# Antibody contacts on a DUF982 domain-containing protein

The target, a DUF982 domain-containing protein from Rhizobiaceae, has the sequence: MDPRYWSSCVHLRVPPNRLRKVRSTLQAAECLSEWPAAPGEAHLHAVRMCHAVLRHGAPRGVARDAFVLAAKEADIYMERRRRRRAN

The starting antibody Fv has the sequences: VH: EVQLVESGGGLVQPGGSLRLSCAASGFTYSNYSAHWVRQAPGKGLEWVAYIYFSSGNKYYADSVKGRFTISADTSKNTAYLQMNSLRAEDTAVYYCAREKVDEETDDYWIAYWGQGTLVTVSS VL: DIQMTQSPSSLSASVGDRVTITCRASQSVISYLAWYQQKPGKAPKLLIYSATSLQSGVPSRFSGSRSGTDFTLTISSLQPEDFATYYCQQDIMLPYTFGQGTKVEIK

Co-folded model of the target and the binder:
């Protein structure tokens, strides 16, 4: 699988009311560079993990996990899947 | 003073092998990485390979995967490029390049270059 | 892979001219873009890192800027020693990639 793309994307609610899908480590790094909240420990860790994947050849899974934690720290993480919805 | 010295270039026949070395001195960083960048005569720069010394993580350009192997000996502060199954299109000056690190921000960029070593692949 | 497209491929200019070289990334590289100068028979020399930061020892007539995925190297007043080939390079994502180069020649 292409290490730049994740098998499941991360959904964000970015203030003021924008929904965003993050599908790759590079997209995550871009989001982190324009972060809507004050950077905390999870944000710094996510930046480092994205760089480890993108610039140091590390496994892609570490970046997605770190990015989810950063999104939760910033209170912009959405825990929904499009196909899970009841019709 | 940071210095990078490449060696091991020369003339080799197609299908042959060469091993390039890049000896570094003057670095104060605890974490090291090395890049190989090549330039064919009259052409632009092409990134070739990367190694992160502490983890041994490696990455290769598609044009050299399976034929070239990057390695390092951290005790000698030296990176190597083993080049096998050489082709005429591998003819180039090979540069060793190393990163400068901002230890406050953990940011880094390629700042240091050796003078290059010429590899000629010709019948 | 991220493709870096430089323009122009060559240009002619006189000493004292303002010179602008552009580089476009095929996808976001954030600000992880470097500019190098290379003279014949010499190794590349770093001018700008992180899109806008001037490397130590590089004259202030060199500057870099970013607008989205478009990056610009500007030489405010060209000097005789600035006739060289210039390369951009992204360093956000392996494999790192260079632009094709821009040769700056004396008019």
């Amino acid at each position: 699988m292409d290490p730049r793309y994740w098998s499941s994307c991360v959904h964000l609610r970015v203030p003021p009311n924008r929904l965003r899908k993050v599908r790759s480590t590079l997209q995550a790094a871009e989001c982190l560079s324009e972060w809507p909240a004050a950077p905390g420990e999870a944000h710094l860790h996510a930046v480092r993990m994205c760089h480890a994947v993108l610039r140091h050849g590390a496994p892609r899974g570490v970046a997605r996990d770190a990015f989810v934690l950063a999104a939760k720290e910033a209170d912009i993480y959405m825990e929904r899947r499009r196909r899970r919805r009841a019709n | 003073e940071v210095q990078l010295v490449e060696s091991g270039g020369g003339l080799v026949q197609p299908g042959g092998s060469l091993r390039l070395s890049c000896a570094a001195s003057g670095f104060t960083y605890s974490n090291y990485s090395a890049h190989w960048v090549r330039q064919a005569p009259g052409k632009g720069l092409e990134w070739v390979a990367y190694i992160y010394f502490s983890s041994g993580n490696k990455y290769y350009a598609d044009s050299v995967k399976g034929r070239f192997t990057i390695s390092a000996d951290t005790s000698k502060n030296t990176a190597y490029l083993q080049m096998n199954s050489l082709r005429a299109e591998d003819t180039a000056v090979y540069y060793c390049a190393r990163e400068k690190v901002d230890e406050e921000t953990d940011d880094y960029w390629i700042a240091y270059w050796g003078q290059g070593t010429l590899v000629t692949v010709s019948s | 892979d991220i493709q870096m497209t430089q323009s122009p491929s060559s240009l002619s200019a006189s000493v004292g001219d303002r010179v602008t070289i552009t580089c476009r990334a095929s996808q976001s590289v954030i600000s992880y873009l470097a500019w190098y100068q290379q003279k014949p028979g010499k190794a590349p020399k770093l001018l700008i890192y992180s899109a806008t930061s001037l490397q130590s020892g590089v004259p202030s007539r060199f500057s870099g800027s970013r607008s989205g995925t478009d990056f610009t190297l500007t030489i405010s007043s060209l000097q005789p020693e600035d006739f060289a080939t210039y390369y951009c390079q992204q360093d956000i994502m392996l494999p790192y990639t260079f632009g094709q180069g821009t040769k700056v020649e004396i008019k």

The site is mostly helical. Target Leu26, Ala29, Glu30 and Leu54 face the light chain, Arg48 and His56 face the heavy chain, and His51 and Arg55 lie within reach of both. All structures and binding effects described here come from a prediction model, not from laboratory tests.

Numbering runs sequentially along each chain. Binder residues are labelled heavy-chain or light-chain, and unlabelled residues are the target's. Each variant is compared with the parent sequence, the best design up to that point.

## The surface from Arg48 to Gly57

Carrying heavy-chain tyrosine 50 to histidine, light-chain tyrosine 32 to lysine and light-chain tyrosine 96 to phenylalanine, the binder is predicted to interact more strongly with the target. The mutated positions do little to explain this: heavy-chain His50 only grazes His56, and light-chain Lys32 gives up the tyrosine's contacts with His51 and Arg55. Nearby, heavy-chain Glu99 replaces heavy-chain Asp107 as a salt-bridge partner of Arg55, and heavy-chain Glu103 gains a backbone hydrogen bond to Arg48. This variant becomes the parent sequence.

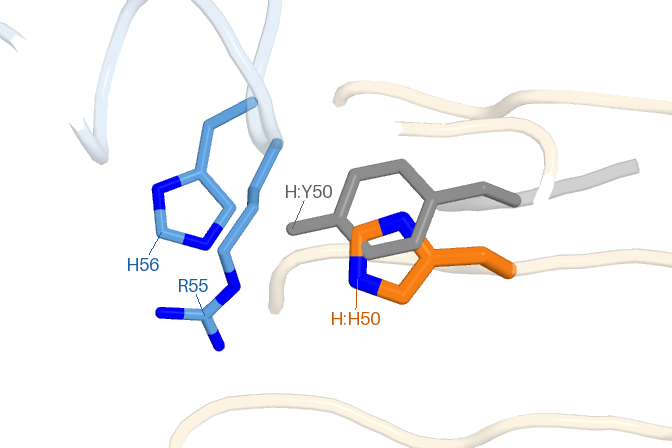
Heavy-chain tyrosine 50 to histidine beside Arg55 and His56, with the old side chain gray, the new one orange and target residues blue. These views use one predicted model apiece and draw its polar contacts as dashes; some don't hold up in repeat predictions, and the text doesn't count them.

Given heavy-chain tyrosine 59 to arginine, heavy-chain aspartate 106 to serine and light-chain serine 28 to leucine, the model expects diminished binding. Heavy-chain Ser106 hydrogen-bonds to Arg48 but lacks the aspartate's bonds to His51. The bond from heavy-chain Asn57 to the His56 backbone also disappears, and new packing of light-chain Leu28 on Glu30 apparently cannot compensate.

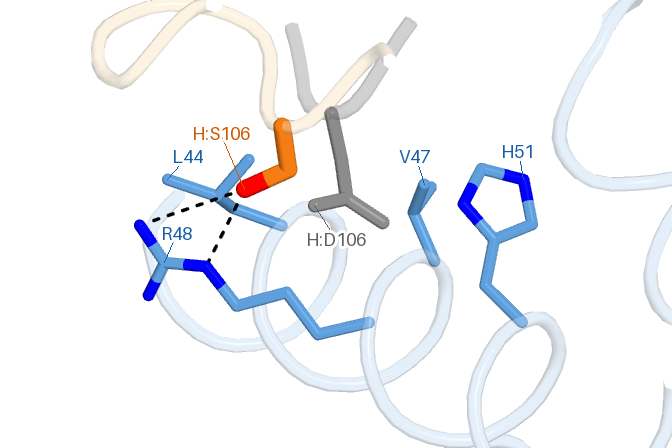
Heavy-chain aspartate 106 to serine near Arg48 and His51.

Mutating heavy-chain aspartate 106 to glutamate, light-chain isoleucine 92 to leucine and light-chain phenylalanine 96 to leucine is expected to lower affinity sharply. The longer acid forms a salt bridge with Arg48 but leaves His51, while light-chain Leu92 keeps Leu54 and loses Leu26. Placement of the carboxylate may matter more than charge pairing.

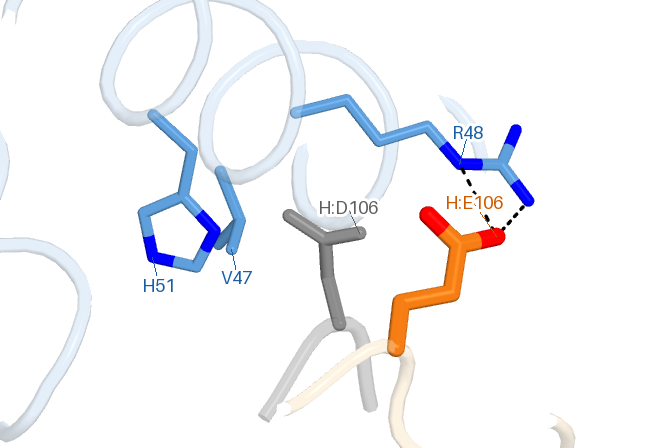
Heavy-chain aspartate 106 to glutamate beside Val47, Arg48 and His51.

## The patch at Ala29 and Glu30

What heavy-chain glutamate 103 to tryptophan, heavy-chain tyrosine 108 to threonine and light-chain isoleucine 30 to histidine do is greatly reduce predicted binding. The model cannot place this variant reliably, so the cause is uncertain. In the parent sequence, heavy-chain Tyr108 lies against Arg55 and light-chain Ile30 covers Ala29 and Glu30, packing that polar replacements may not reproduce.

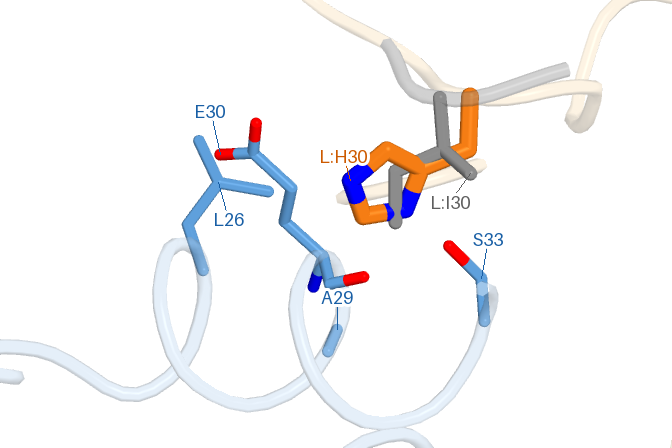
Light-chain isoleucine 30 to histidine near Leu26, Ala29, Glu30 and Ser33.

With heavy-chain tyrosine 52 to aspartate, heavy-chain aspartate 106 to glutamate and light-chain isoleucine 30 to valine, the binder likely ranks far below the parent sequence. Heavy-chain Asp52 and light-chain Val30 keep their predecessors' partners, though with less surface to offer. Heavy-chain Glu106 again trades His51 for an Arg48 salt bridge, and heavy-chain Glu103 again loses its backbone bond, which suggests that this exchange is unfavorable.

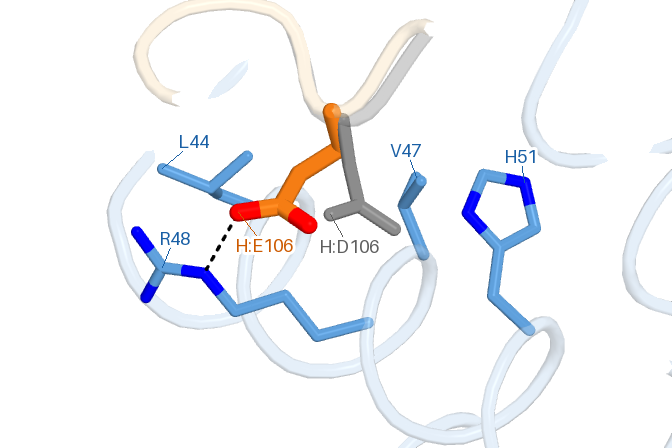
Heavy-chain aspartate 106 to glutamate among Leu44, Val47, Arg48 and His51.

Carrying heavy-chain tyrosine 52 to phenylalanine, light-chain isoleucine 30 to phenylalanine and light-chain leucine 94 to aspartate, the binder forms a much weaker predicted interaction. No dependable arrangement emerges. A rigid ring may fit poorly against Ala29, and aspartate would remove the leucine's nonpolar packing on Arg55.

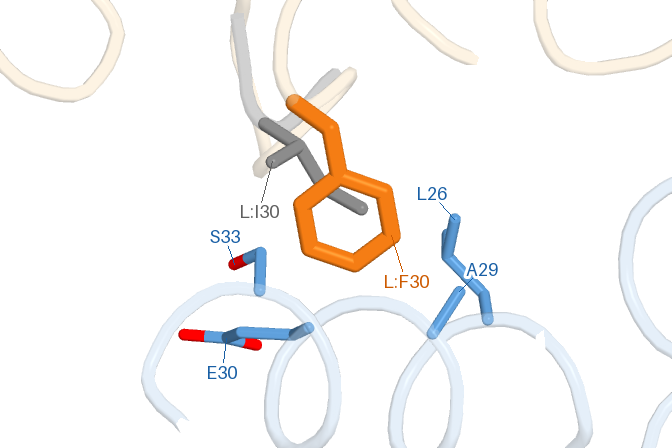
Light-chain isoleucine 30 to phenylalanine near Leu26, Ala29, Glu30 and Ser33.

## The backbone and side chains around Leu54 and Arg55

Given light-chain serine 28 to arginine, methionine 93 to phenylalanine and leucine 94 to tryptophan, the model expects greatly diminished binding. Light-chain Arg28 gains a salt bridge with Glu30, but the binder shifts and light-chain position 94 loses its backbone-to-backbone hydrogen bond with Leu54. The adjacent aromatic rings may be too bulky for so close an approach.

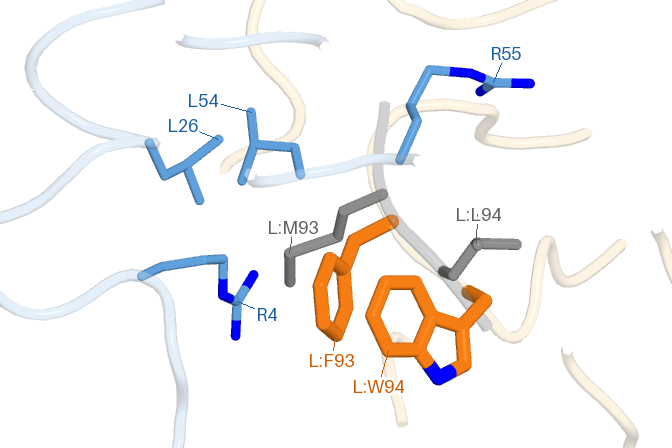
Light-chain methionine 93 to phenylalanine and leucine 94 to tryptophan near Arg4, Leu26, Leu54 and Arg55.

Mutating heavy-chain asparagine 57 to arginine, light-chain isoleucine 30 to phenylalanine and light-chain leucine 94 to serine is expected to lower affinity severely. The binding geometry is unresolved. Plausibly, arginine cannot mimic the short amide's bond to the His56 backbone, and serine is too small to cover Arg55.

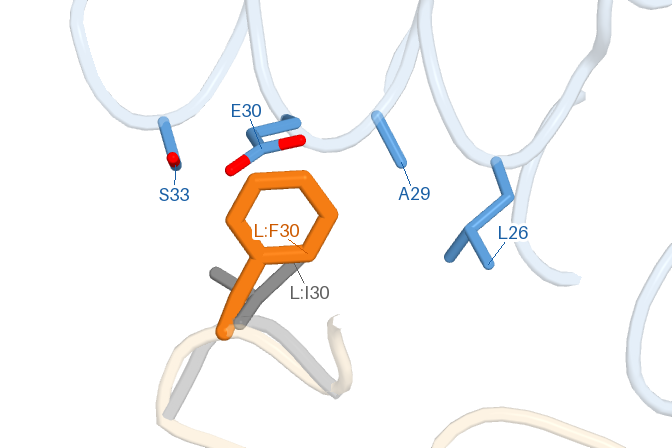
Light-chain isoleucine 30 to phenylalanine near Ala29 and Glu30, with the variant superimposed on the parent sequence's pose.

What heavy-chain tyrosine 108 to glutamate, light-chain serine 53 to threonine and light-chain phenylalanine 96 to tyrosine do is reduce predicted binding. The light-chain mutations hardly alter their own contacts. Heavy-chain Glu108 hydrogen-bonds to His51, Arg55 and His56, and neighboring acids regain salt bridges. However, the ring's packing on Arg55 is gone, as is the side-chain bond from heavy-chain Asp106 to His51. Extra polar contacts, which must compete with water, seem a poor substitute.

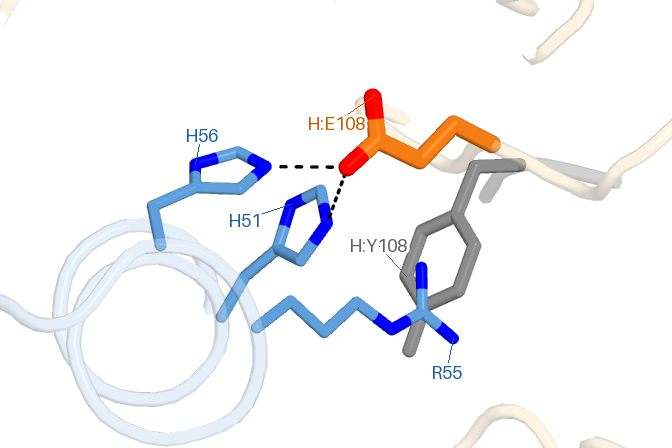
Heavy-chain tyrosine 108 to glutamate beside His51, Arg55 and His56.

## The flanks at His56 and Leu26

With heavy-chain tyrosine 52 to tryptophan, heavy-chain tyrosine 59 to valine and light-chain isoleucine 92 to methionine, the binder likely ranks above the parent sequence. Heavy-chain Trp52 still rests on His56, heavy-chain Val59 largely withdraws from Gly57, and light-chain Met92 keeps Leu26 but releases Leu54. Heavy-chain His50 now bonds to the Arg55 backbone and heavy-chain Asn57 meets Gly57, perhaps reflecting a closer fit of that loop. All three mutations are carried forward.

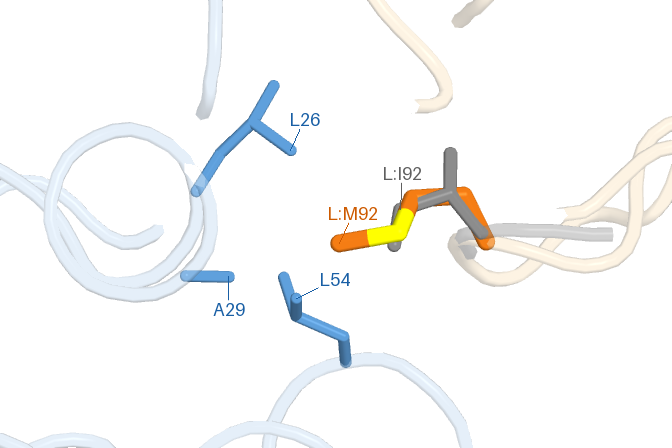
Light-chain isoleucine 92 to methionine near Leu26, Ala29 and Leu54.

Carrying heavy-chain tryptophan 52 to asparagine, heavy-chain glutamate 99 to aspartate and light-chain leucine 94 to glutamate, the binder is predicted to interact far more weakly. The model settles on no clear placement. The mutations remove the ring against His56, shorten the acid that reaches Arg55 and put a charge beside the Leu54 backbone, any of which could contribute.

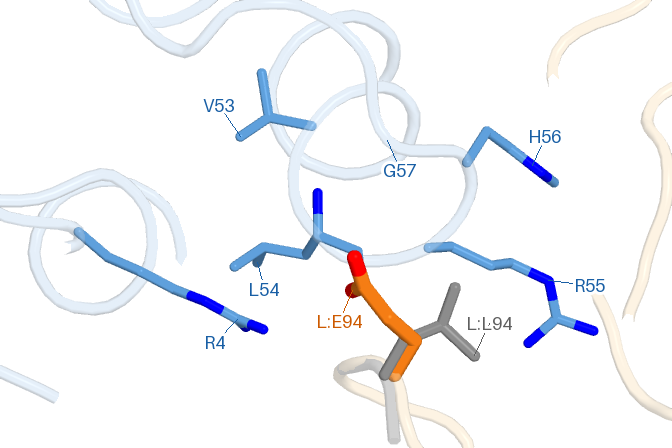
Light-chain leucine 94 to glutamate near Arg4, Leu54, Arg55 and His56.

Given heavy-chain histidine 50 to tyrosine, light-chain methionine 92 to isoleucine and light-chain phenylalanine 96 to tyrosine, the model expects essentially unaltered binding. Heavy-chain Tyr50 hydrogen-bonds to His56 instead of the Arg55 backbone, light-chain Ile92 recovers Leu54, and light-chain Tyr96 still packs on Arg55. These positions appear tolerant, although opposing effects could cancel. The parent sequence is retained.

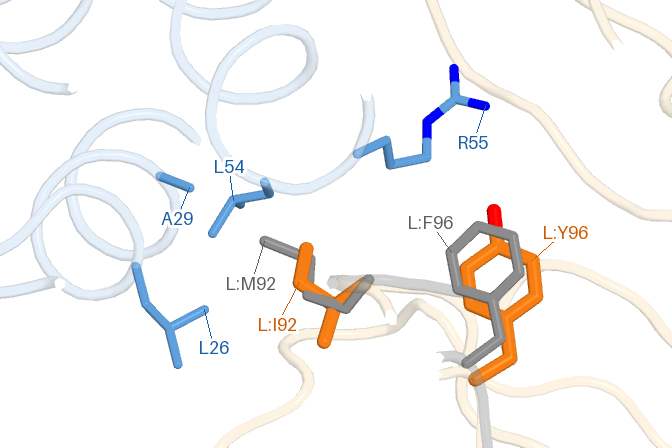
Light-chain methionine 92 to isoleucine and phenylalanine 96 to tyrosine near Leu26, Leu54 and Arg55.

## The span from Ala29 to Arg55

Mutating heavy-chain glutamate 104 to arginine, heavy-chain tyrosine 108 to aspartate and light-chain isoleucine 30 to phenylalanine is expected to lower affinity markedly. The modelled complex is too uncertain to interpret. Heavy-chain Glu104 only brushes Leu44 in the parent sequence, so suspicion falls mainly on the lost tyrosine and the recurring phenylalanine, though added positive charge near the target's arginines could also hurt.

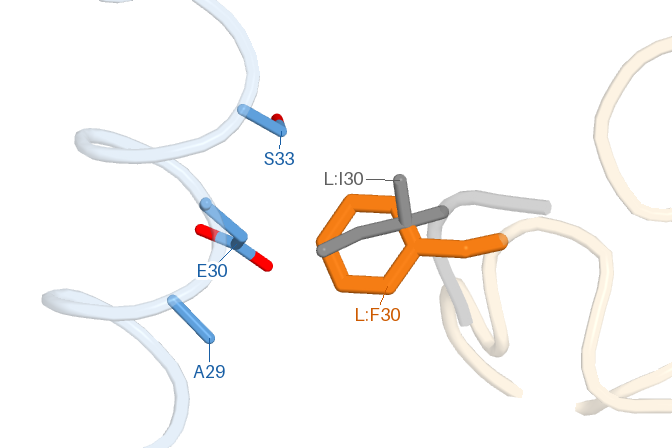
Light-chain isoleucine 30 to phenylalanine near Ala29, Glu30 and Ser33.

What heavy-chain tryptophan 52 to tyrosine, light-chain methionine 92 to isoleucine and light-chain leucine 94 to glutamine do is boost predicted binding. The first two restore starting residues, against His56 and Leu54 respectively. Light-chain Gln94 loses the backbone bond to Arg4 but preserves the one to Leu54 and the packing on Arg55, perhaps because it is long, slender and uncharged. Heavy-chain His50 loses its contacts, while heavy-chain Val59 reaches His56 and heavy-chain Tyr108 gains packing on His51 and a hydrogen bond to Arg55. This variant becomes the parent sequence.

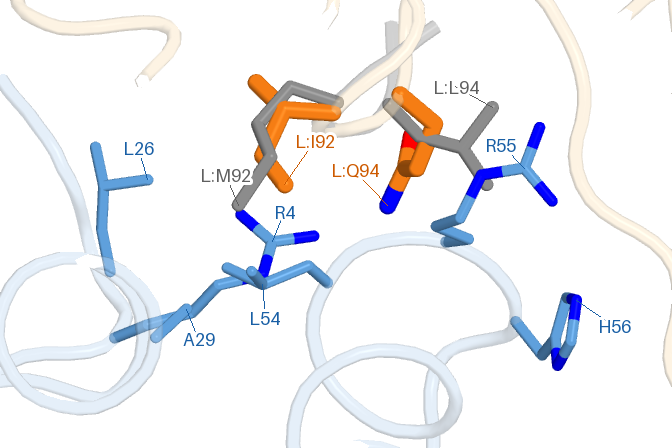
Light-chain leucine 94 to glutamine and methionine 92 to isoleucine near Arg4, Leu26, Leu54 and Arg55.

With heavy-chain asparagine 57 to glycine, heavy-chain tyrosine 108 to phenylalanine and light-chain isoleucine 30 to glycine, the binder likely ranks far below the parent sequence. It moves on the target, and none of the mutated residues holds a lasting contact. Removing the amide at His56, the hydroxyl near Arg55 and the side chain over Ala29 probably loosens several anchors together.

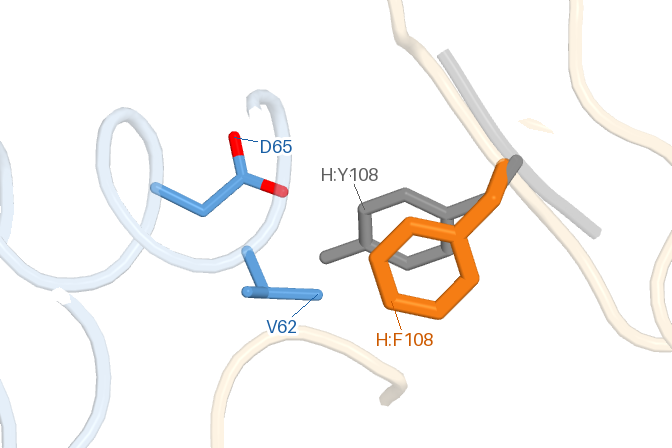
Heavy-chain tyrosine 108 to phenylalanine near Val62 and Asp65, with the parent sequence superimposed on the variant's pose.

## The interface as a whole

The best design differs from the start by heavy-chain His50 and Val59 and light-chain Lys32, Gln94 and Phe96. It is predicted to bind far better, through a confidently modelled interface.

Its sequences are: VH: EVQLVESGGGLVQPGGSLRLSCAASGFTYSNYSAHWVRQAPGKGLEWVAHIYFSSGNKVYADSVKGRFTISADTSKNTAYLQMNSLRAEDTAVYYCAREKVDEETDDYWIAYWGQGTLVTVSS VL: DIQMTQSPSSLSASVGDRVTITCRASQSVISKLAWYQQKPGKAPKLLIYSATSLQSGVPSRFSGSRSGTDFTLTISSLQPEDFATYYCQQDIMQPFTFGQGTKVEIK

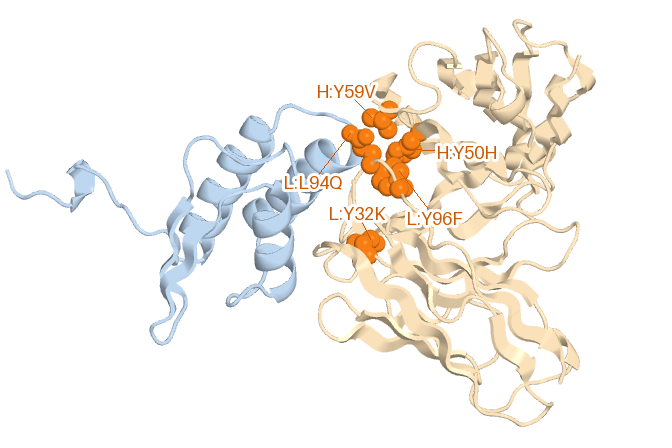
The final complex, with the target pale blue, the binder pale orange and side chains that differ from the start as orange spheres.

Because mutations always arrive in groups, preferences at single positions remain inferences. The predictions favor surrounding Arg55 with a salt bridge from heavy-chain Glu99, the ring and hydroxyl of heavy-chain Tyr108, and packing from light-chain Gln94 and Phe96. His51 suits the short acid of heavy-chain Asp106, while Arg48 takes a backbone bond from heavy-chain Glu103. His56 favors tyrosine or tryptophan at heavy-chain position 52, alongside the amide of heavy-chain Asn57.

On the light chain, the predictions favor Ile30 over Leu26, Ala29 and Glu30, and aliphatic residues at positions 92 and 93 near Leu54. Light-chain position 94 should keep its backbone bond to Leu54, as glutamine and leucine do, whereas variants with an acid, serine or tryptophan there fare poorly. The predictions also argue against replacing light-chain Ile30 or heavy-chain Tyr108, and against buying a salt bridge at the cost of packing or established hydrogen bonds.